# Reshaping a nanobody against a Bacillaceae sporulation protein

The target is a sporulation protein from Bacillaceae: MILRKYMSILGIGSAQIDLILNKEEFSPGECVKGYFLIKGGVIEQQLKRIDCDLVAADLSAGSEGVLETANILTSKQIQADEQNRIDFVFRLPLNLTESNEERSYFFNTRLVFDEGVISKDQDFITVVKGD

The starting nanobody, numbered sequentially along its chain: EVQLVESGGGLVQPGGSLTLSCAASGSISSNTIFAWYRQAPGKKRELVAEINRYGTAAYMDSVKGRFTISRDNAKNSVYLQMNSLRAEDTAVYYCAARDILSPDDGYDHWGQGTLVTVSS

In silico complex, binder last:
Amino acid sequence: MILRKYMSILGIGSAQIDLILNKEEFSPGECVKGYFLIKGGVIEQQLKRIDCDLVAADLSAGSEGVLETANILTSKQIQADEQNRIDFVFRLPLNLTESNEERSYFFNTRLVFDEGVISKDQDFITVVKGD
Amino acid sequence: EVQLVESGGGLVQPGGSLTLSCAASGSISSNTIFAWYRQAPGKKRELVAEINRYGTAAYMDSVKGRFTISRDNAKNSVYLQMNSLRAEDTAVYYCAARDILSPDDGYDHWGQGTLVTVSS
């Protein structure tokens, strides 16, 4: 029990998160919709919050920048091996440049538990010219 | 609930400058996005600028380089510095707020507006 709890504090055997989006292409200012799929780990964990960053990567410069952050407060208890869904919405900034070979966008999601353990996920999207 | 109060509107000559202020109160969170909209007589309301918690701003094309949006998170205040004003900038200017997590498109909270008149 103590070893499993220590491993969960380090992120070993913690719950996993995956962001499932309703599509892959979005326009600037569009409301992105989907859900988080959370699969429980080896022990029960108390979810504190979900942090979701919209990140722009510039491949030519080798740099990344956080454009927007949402903090989703929750108190859901995640049972071992249990699957849970949490609805996701995220309104994209209006000033996004279209995706291309040198510029990509993704969501960095962090699942934060009361014990301080973090489970991470990364989900790419394509920004296209809007009307 | 969120309350927004604009101030700073007035009469200004073409080429002049004006600073609009918006005082926000109520349940403001770090997920809150602020914006300025404007509506000229007989026209649809249009987005002028928006700004996030990091101070990252977006502008409509016709005001880029002339207008600057900013925010003071400690005071929950939002500003629009308008330079090189033109007759077409004449409008009622509205402060607006939305939450990144809101499922609805558009902005959820609006101020009463402040009139900017650029004399020809």

All structures and outcomes here are computed rather than measured, so real binding may differ.

## Mutant 1: I100L

The predicted verdict on I100L is a loss. This replacement in the binder's CDR3 loop keeps the side chain's size and moves its branch one carbon outward. Neither version has a reliable placement on the target, so contacts cannot explain the difference. The starting design remains the parent sequence.

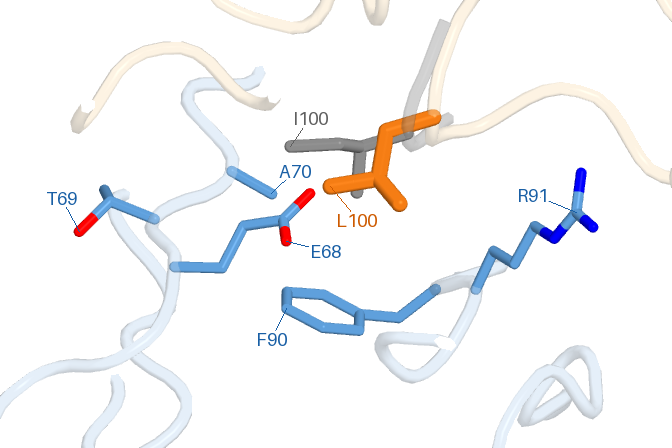
I100L beside target E68, T69, A70, F90 and R91, with the old side chain in gray, the new one in orange and target residues in blue. These views use one predicted model apiece and draw its polar contacts as dashes; the discussion ignores those that don't recur across predictions.

## Mutant 2: Y54R/A57T/R98F

After Y54R/A57T/R98F, the modelled interface is plausibly less stable. CDR2 gains a positive charge and a small polar side chain, while CDR3 trades a positive charge for an aromatic ring. The binder's placement stays uncertain, no single replacement can be blamed, and none is kept.

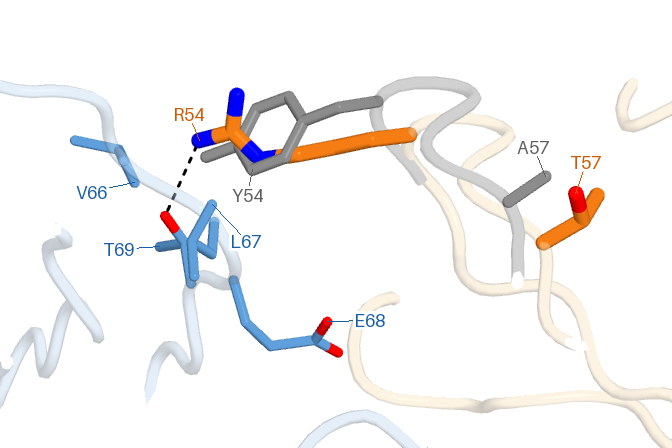
Y54R and A57T near target V66, L67, E68 and T69.

## Mutant 3: I100P

I100P brings a predicted drop in affinity. Proline restricts the CDR3 backbone and removes a hydrogen bond donor, but without a trustworthy complex there is no telling whether either matters. The parent sequence is unchanged.

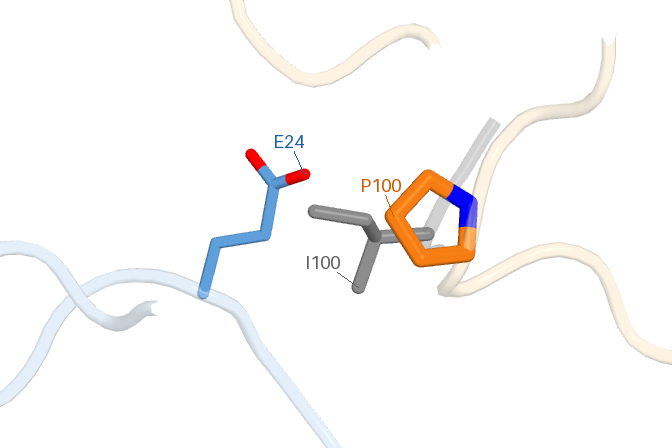
I100P near target E24, with the old binder overlaid on the new pose.

## Mutant 4: R53N/G106T

After R53N/G106T, the expected affinity is lower. The pair removes a charge from CDR2 and a flexible glycine from CDR3. Again there are no dependable contacts to interpret, and both replacements are dropped.

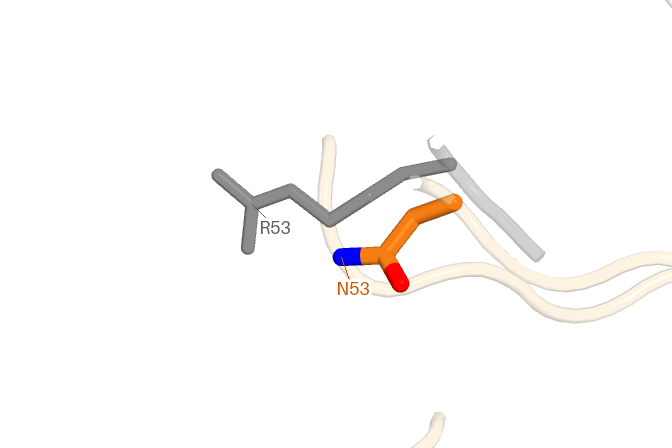
R53N, with the old binder overlaid on the new pose and no target residue near enough to draw.

## Mutant 5: A58G

In silico, A58G should raise affinity for the target. The nanobody now settles into a defined position, with G58 in CDR2 just grazing target L94 and N95.

So light a contact hardly explains the gain. Losing the methyl group may allow a closer approach, or glycine may permit a backbone shape that alanine resists. A58G enters the parent sequence.

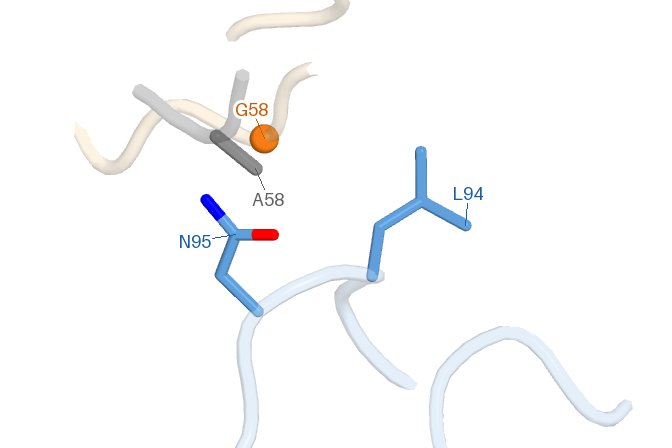
A58G beside target L94 and N95.

## Mutant 6: R53T/Y54R

For R53T/Y54R, the computed verdict is a gain. In CDR2, the old R53 rests on target T69 and hydrogen bonds to its backbone and to target N71. The shorter T53 keeps the T69 backbone bond and engages target E68 through packing and two hydrogen bonds, one from its own backbone.

Next door, binder R54 retains tyrosine's packing against target V66 and E68, gives up the contacts with T69 and bonds to the V66 backbone. Binder N52 loses a hydrogen bond to target E68.

A hydroxyl and a positive charge both plausibly suit that glutamate, though their contributions cannot be separated. Both replacements carry forward.

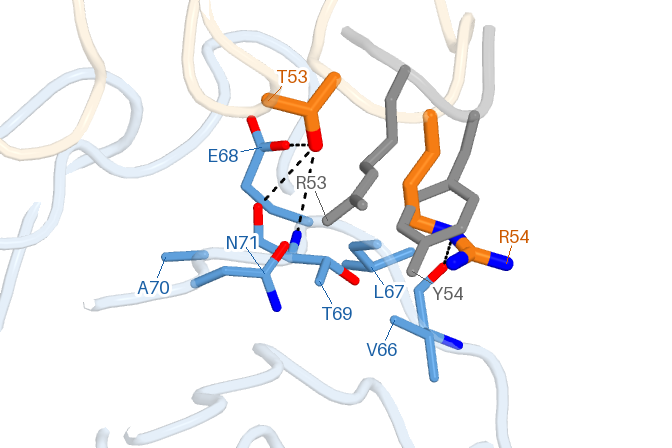
R53T/Y54R along the target stretch from V66 to N71.

## Mutant 7: R98F/I100L

With R98F/I100L, the interface is predicted to be much less stable. In the parent sequence, binder R98 lies against target R91 despite their like charges. Binder I100 nestles against target E68, A70, F90 and R91, and shares a backbone hydrogen bond with R91.

Removing the repulsion looks attractive, yet the mutant no longer docks convincingly. The pair is not kept.

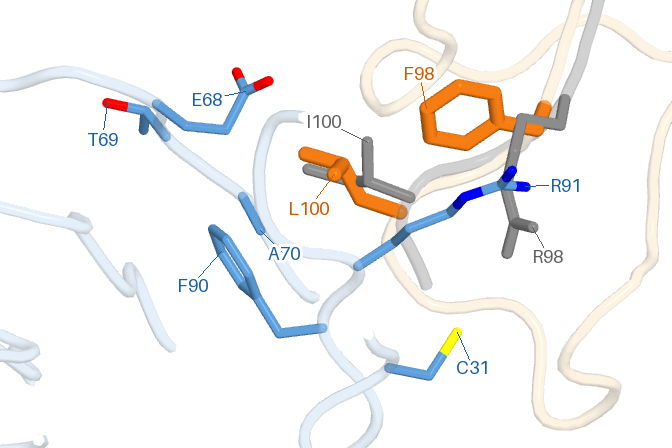
R98F/I100L with target C31, E68, A70, F90 and R91.

## Mutant 8: I100L

On the current parent sequence, I100L alone gives a large predicted loss of affinity. Leucine still meets target E68, A70 and F90 and keeps the backbone bond to R91, but no longer packs against that arginine.

Farther away, binder E50 loses its salt bridge to target R91, and the backbone of binder A57 loses its bond to target N95. In this loop, a small change of shape seems to disturb the wider interface. Isoleucine stays.

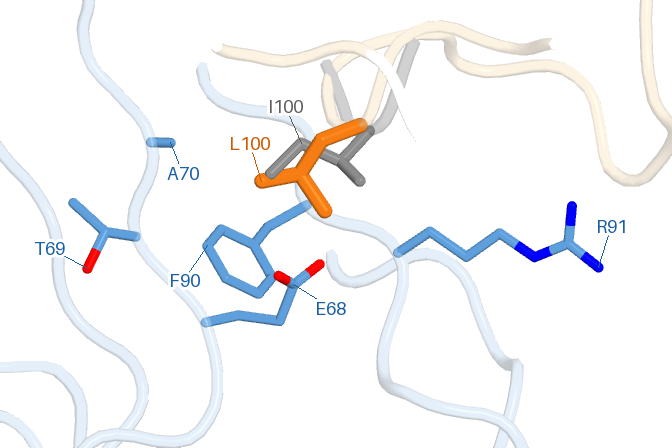
I100L among target E68, T69, A70, F90 and R91.

## Mutant 9: I100L/S102A

After I100L/S102A, the computed affinity is far lower. Binder S102 in CDR3 only brushes target C31 and V89, yet the double mutant has no reliable placement. Since I100L alone is already costly in this background, the effect of removing serine's hydroxyl is unclear. Neither replacement is retained.

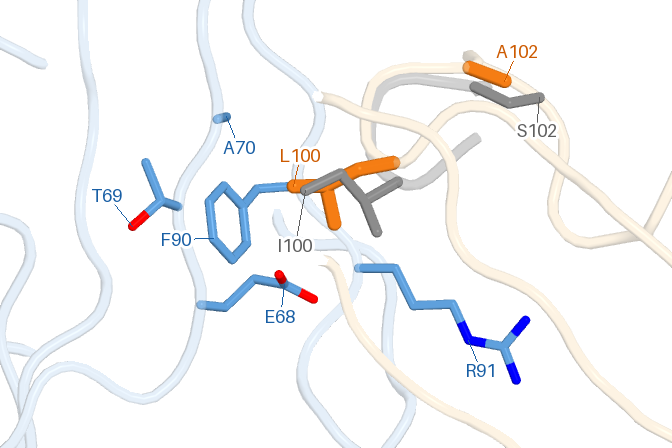
I100L/S102A near target E68, T69, A70, F90 and R91.

## Mutant 10: N52F/I100H

In silico, N52F/I100H should lower affinity. In CDR2, F52 gives up asparagine's hydrogen bond to the target L67 backbone and spreads across target E68, R91, L92 and P93. Binder H100 adds hydrogen bonds to target E68 and the T69 backbone, but stops packing against R91.

The neighbors rearrange too. Binder R54 and T56 gain contacts, while T53, R54 and A57 lose bonds to target T69, V66 and N95, respectively. The new contacts apparently fail to repay the lost ones, and the parent sequence stands.

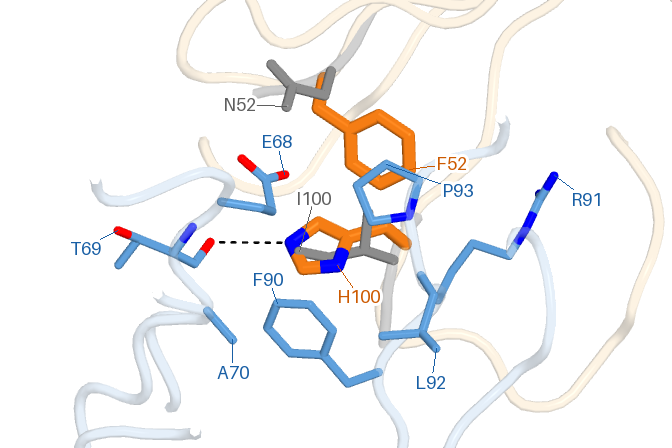
N52F/I100H with target E68 to A70 and F90 to P93.

## Mutant 11: A57L/R98Q

The predicted verdict on A57L/R98Q is a heavy loss. Leucine adds bulk where the binder's backbone bonds to target N95, and glutamine puts a shorter, neutral side chain opposite target R91. Either could upset the fit, but the complex is too uncertain to show how. Both are discarded.

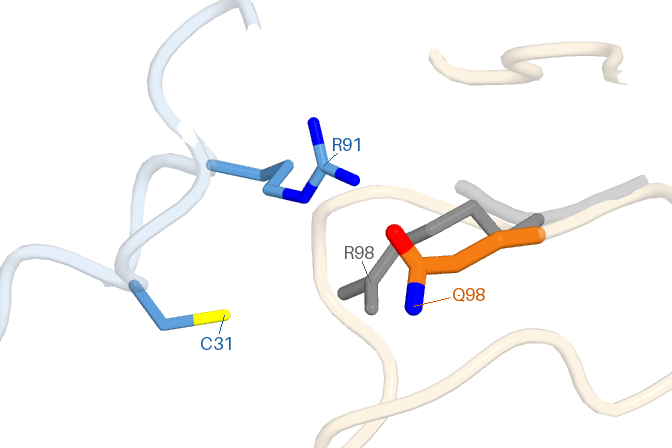
R98Q near target C31 and R91, with the mutant overlaid on the earlier design's pose.

## Mutant 12: R98F/D99I/I100L

After R98F/D99I/I100L, the modelled interface is plausibly more stable. Binder F98 lies against target R91 without charge repulsion. Binder L100 contacts target E68, A70, F90 and R91, though the backbone bond to R91 is gone. Binder I99 lightly touches target V89, whereas D99 has no consistent partner.

Elsewhere, binder N31 and I33 gain packing against target A70 and E68, respectively. Binder E50 bonds to the target L94 backbone, while binder A57 lets go of target N95.

Only D99I separates this sequence from mutant 7, so it makes the difference in this combination. Given its slight contact, it may act by reshaping CDR3 so that its neighbors fit. All three replacements join the parent sequence.

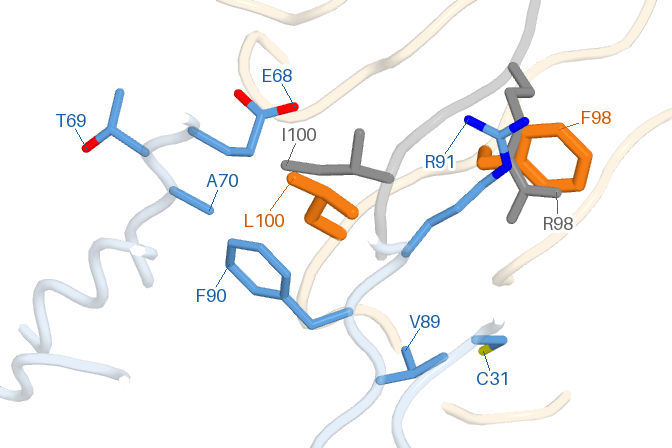
R98F and I100L with target C31, E68, A70, V89, F90 and R91.

## Mutant 13: R54L/D108E

R54L/D108E yields a predicted gain in affinity. Binder L54 covers target V66, E68 and T69, just as arginine does in the parent sequence. Position 108 in CDR3 has no lasting target contact before or after.

The contacts therefore do not explain the gain. Leucine may better suit the nonpolar target V66, but an indirect effect of D108E is also possible. Both are carried forward.

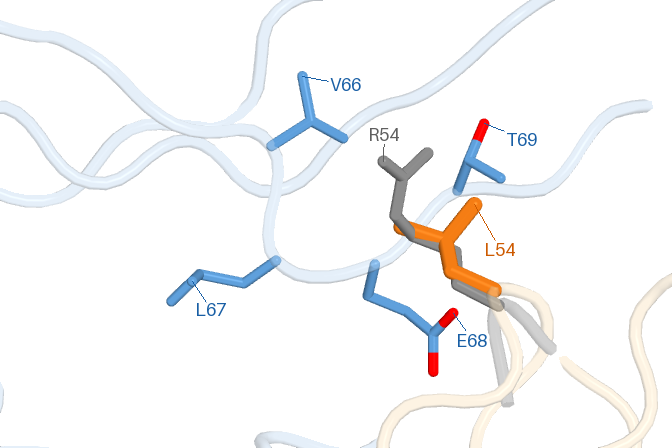
R54L beside target V66, L67, E68 and T69.

## Mutant 14: N52D/L54R

After N52D/L54R, the expected affinity is much lower, and the binder's placement becomes uncertain. Binder N52 hydrogen bonds to the target L67 backbone and rests against E68. Aspartate lacks asparagine's side-chain donor and would put a negative charge beside that glutamate.

This makes N52D the likelier cause, since earlier designs accommodate R54, but it is not tested alone. The parent sequence keeps N52 and L54.

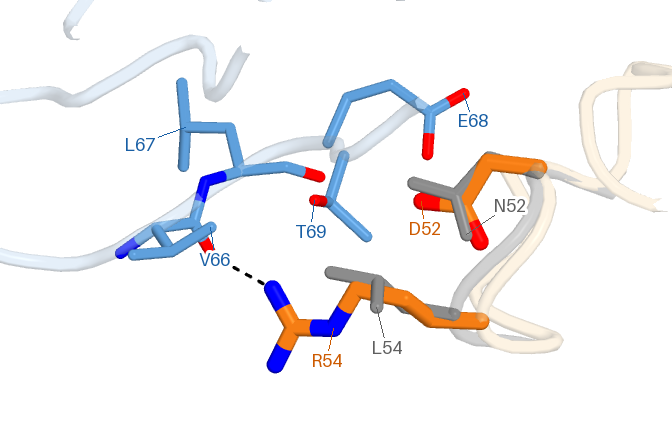
N52D/L54R near target V66, L67, E68 and T69.

## Mutant 15: F98D

In silico, F98D should sharply lower affinity. An aspartate facing target R91 might seem to offer a salt bridge, but no dependable complex emerges. Phenylalanine and arginine can both lay a broad surface against R91, which suggests that packing matters more here than opposite charge. Binder F98 stays.

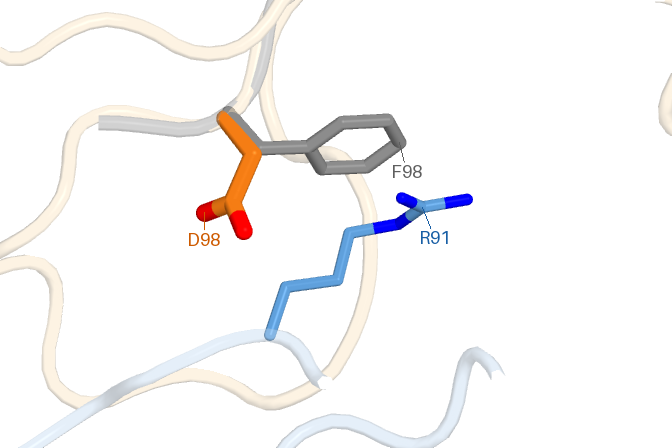
F98D beside target R91, with the mutant overlaid on the earlier design's pose.

## The final design

The best design is mutant 13, which carries R53T/Y54L/A58G/R98F/D99I/I100L/D108E. It is predicted to be far better than the start, and its interface is modelled with confidence.

Its sequence is: EVQLVESGGGLVQPGGSLTLSCAASGSISSNTIFAWYRQAPGKKRELVAEINTLGTAGYMDSVKGRFTISRDNAKNSVYLQMNSLRAEDTAVYYCAAFILLSPDDGYEHWGQGTLVTVSS

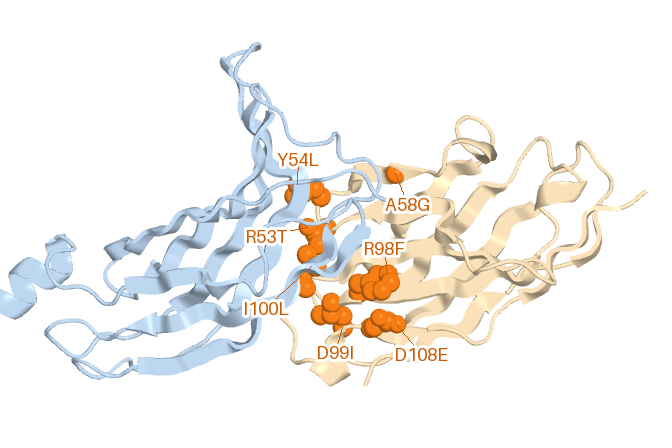
The final complex, with the target in pale blue, the binder in pale orange and side chains that differ from the start as orange spheres.

## What this target wants from a binder

Along the target strand from V66 to T69, the predictions favor compact, neutral hydrogen bonding groups beside a nonpolar side chain. Binder N52 and T53 bond to the target backbone, T53 also bonds to target E68, and binder L54 covers target V66. From CDR1, N31 and I33 add packing against target A70 and E68.

Around target R91, they favor a division of labor. Binder E50 supplies the salt bridge and framework Y37 a hydrogen bond, while I33, F98 and L100 supply hydrophobic bulk. Nearby, binder L101 fills a largely nonpolar patch including target F36, I72 and F88, and binder Y107 covers target C31 and V89. At target L94 and N95, binder L47 packs and the Y59 backbone bonds, with glycine preferred to alanine at 58. Binder positions 31, 33, 37, 47, 50, 59, 101 and 107 are never varied, so their roles rest on modelled contacts alone.

The predictions disfavor aspartate at binder position 98, and the combinations that put aspartate or phenylalanine at 52. They also make context decisive in CDR3: L100 loses in every mutant that retains D99, and is favored only together with F98 and I99.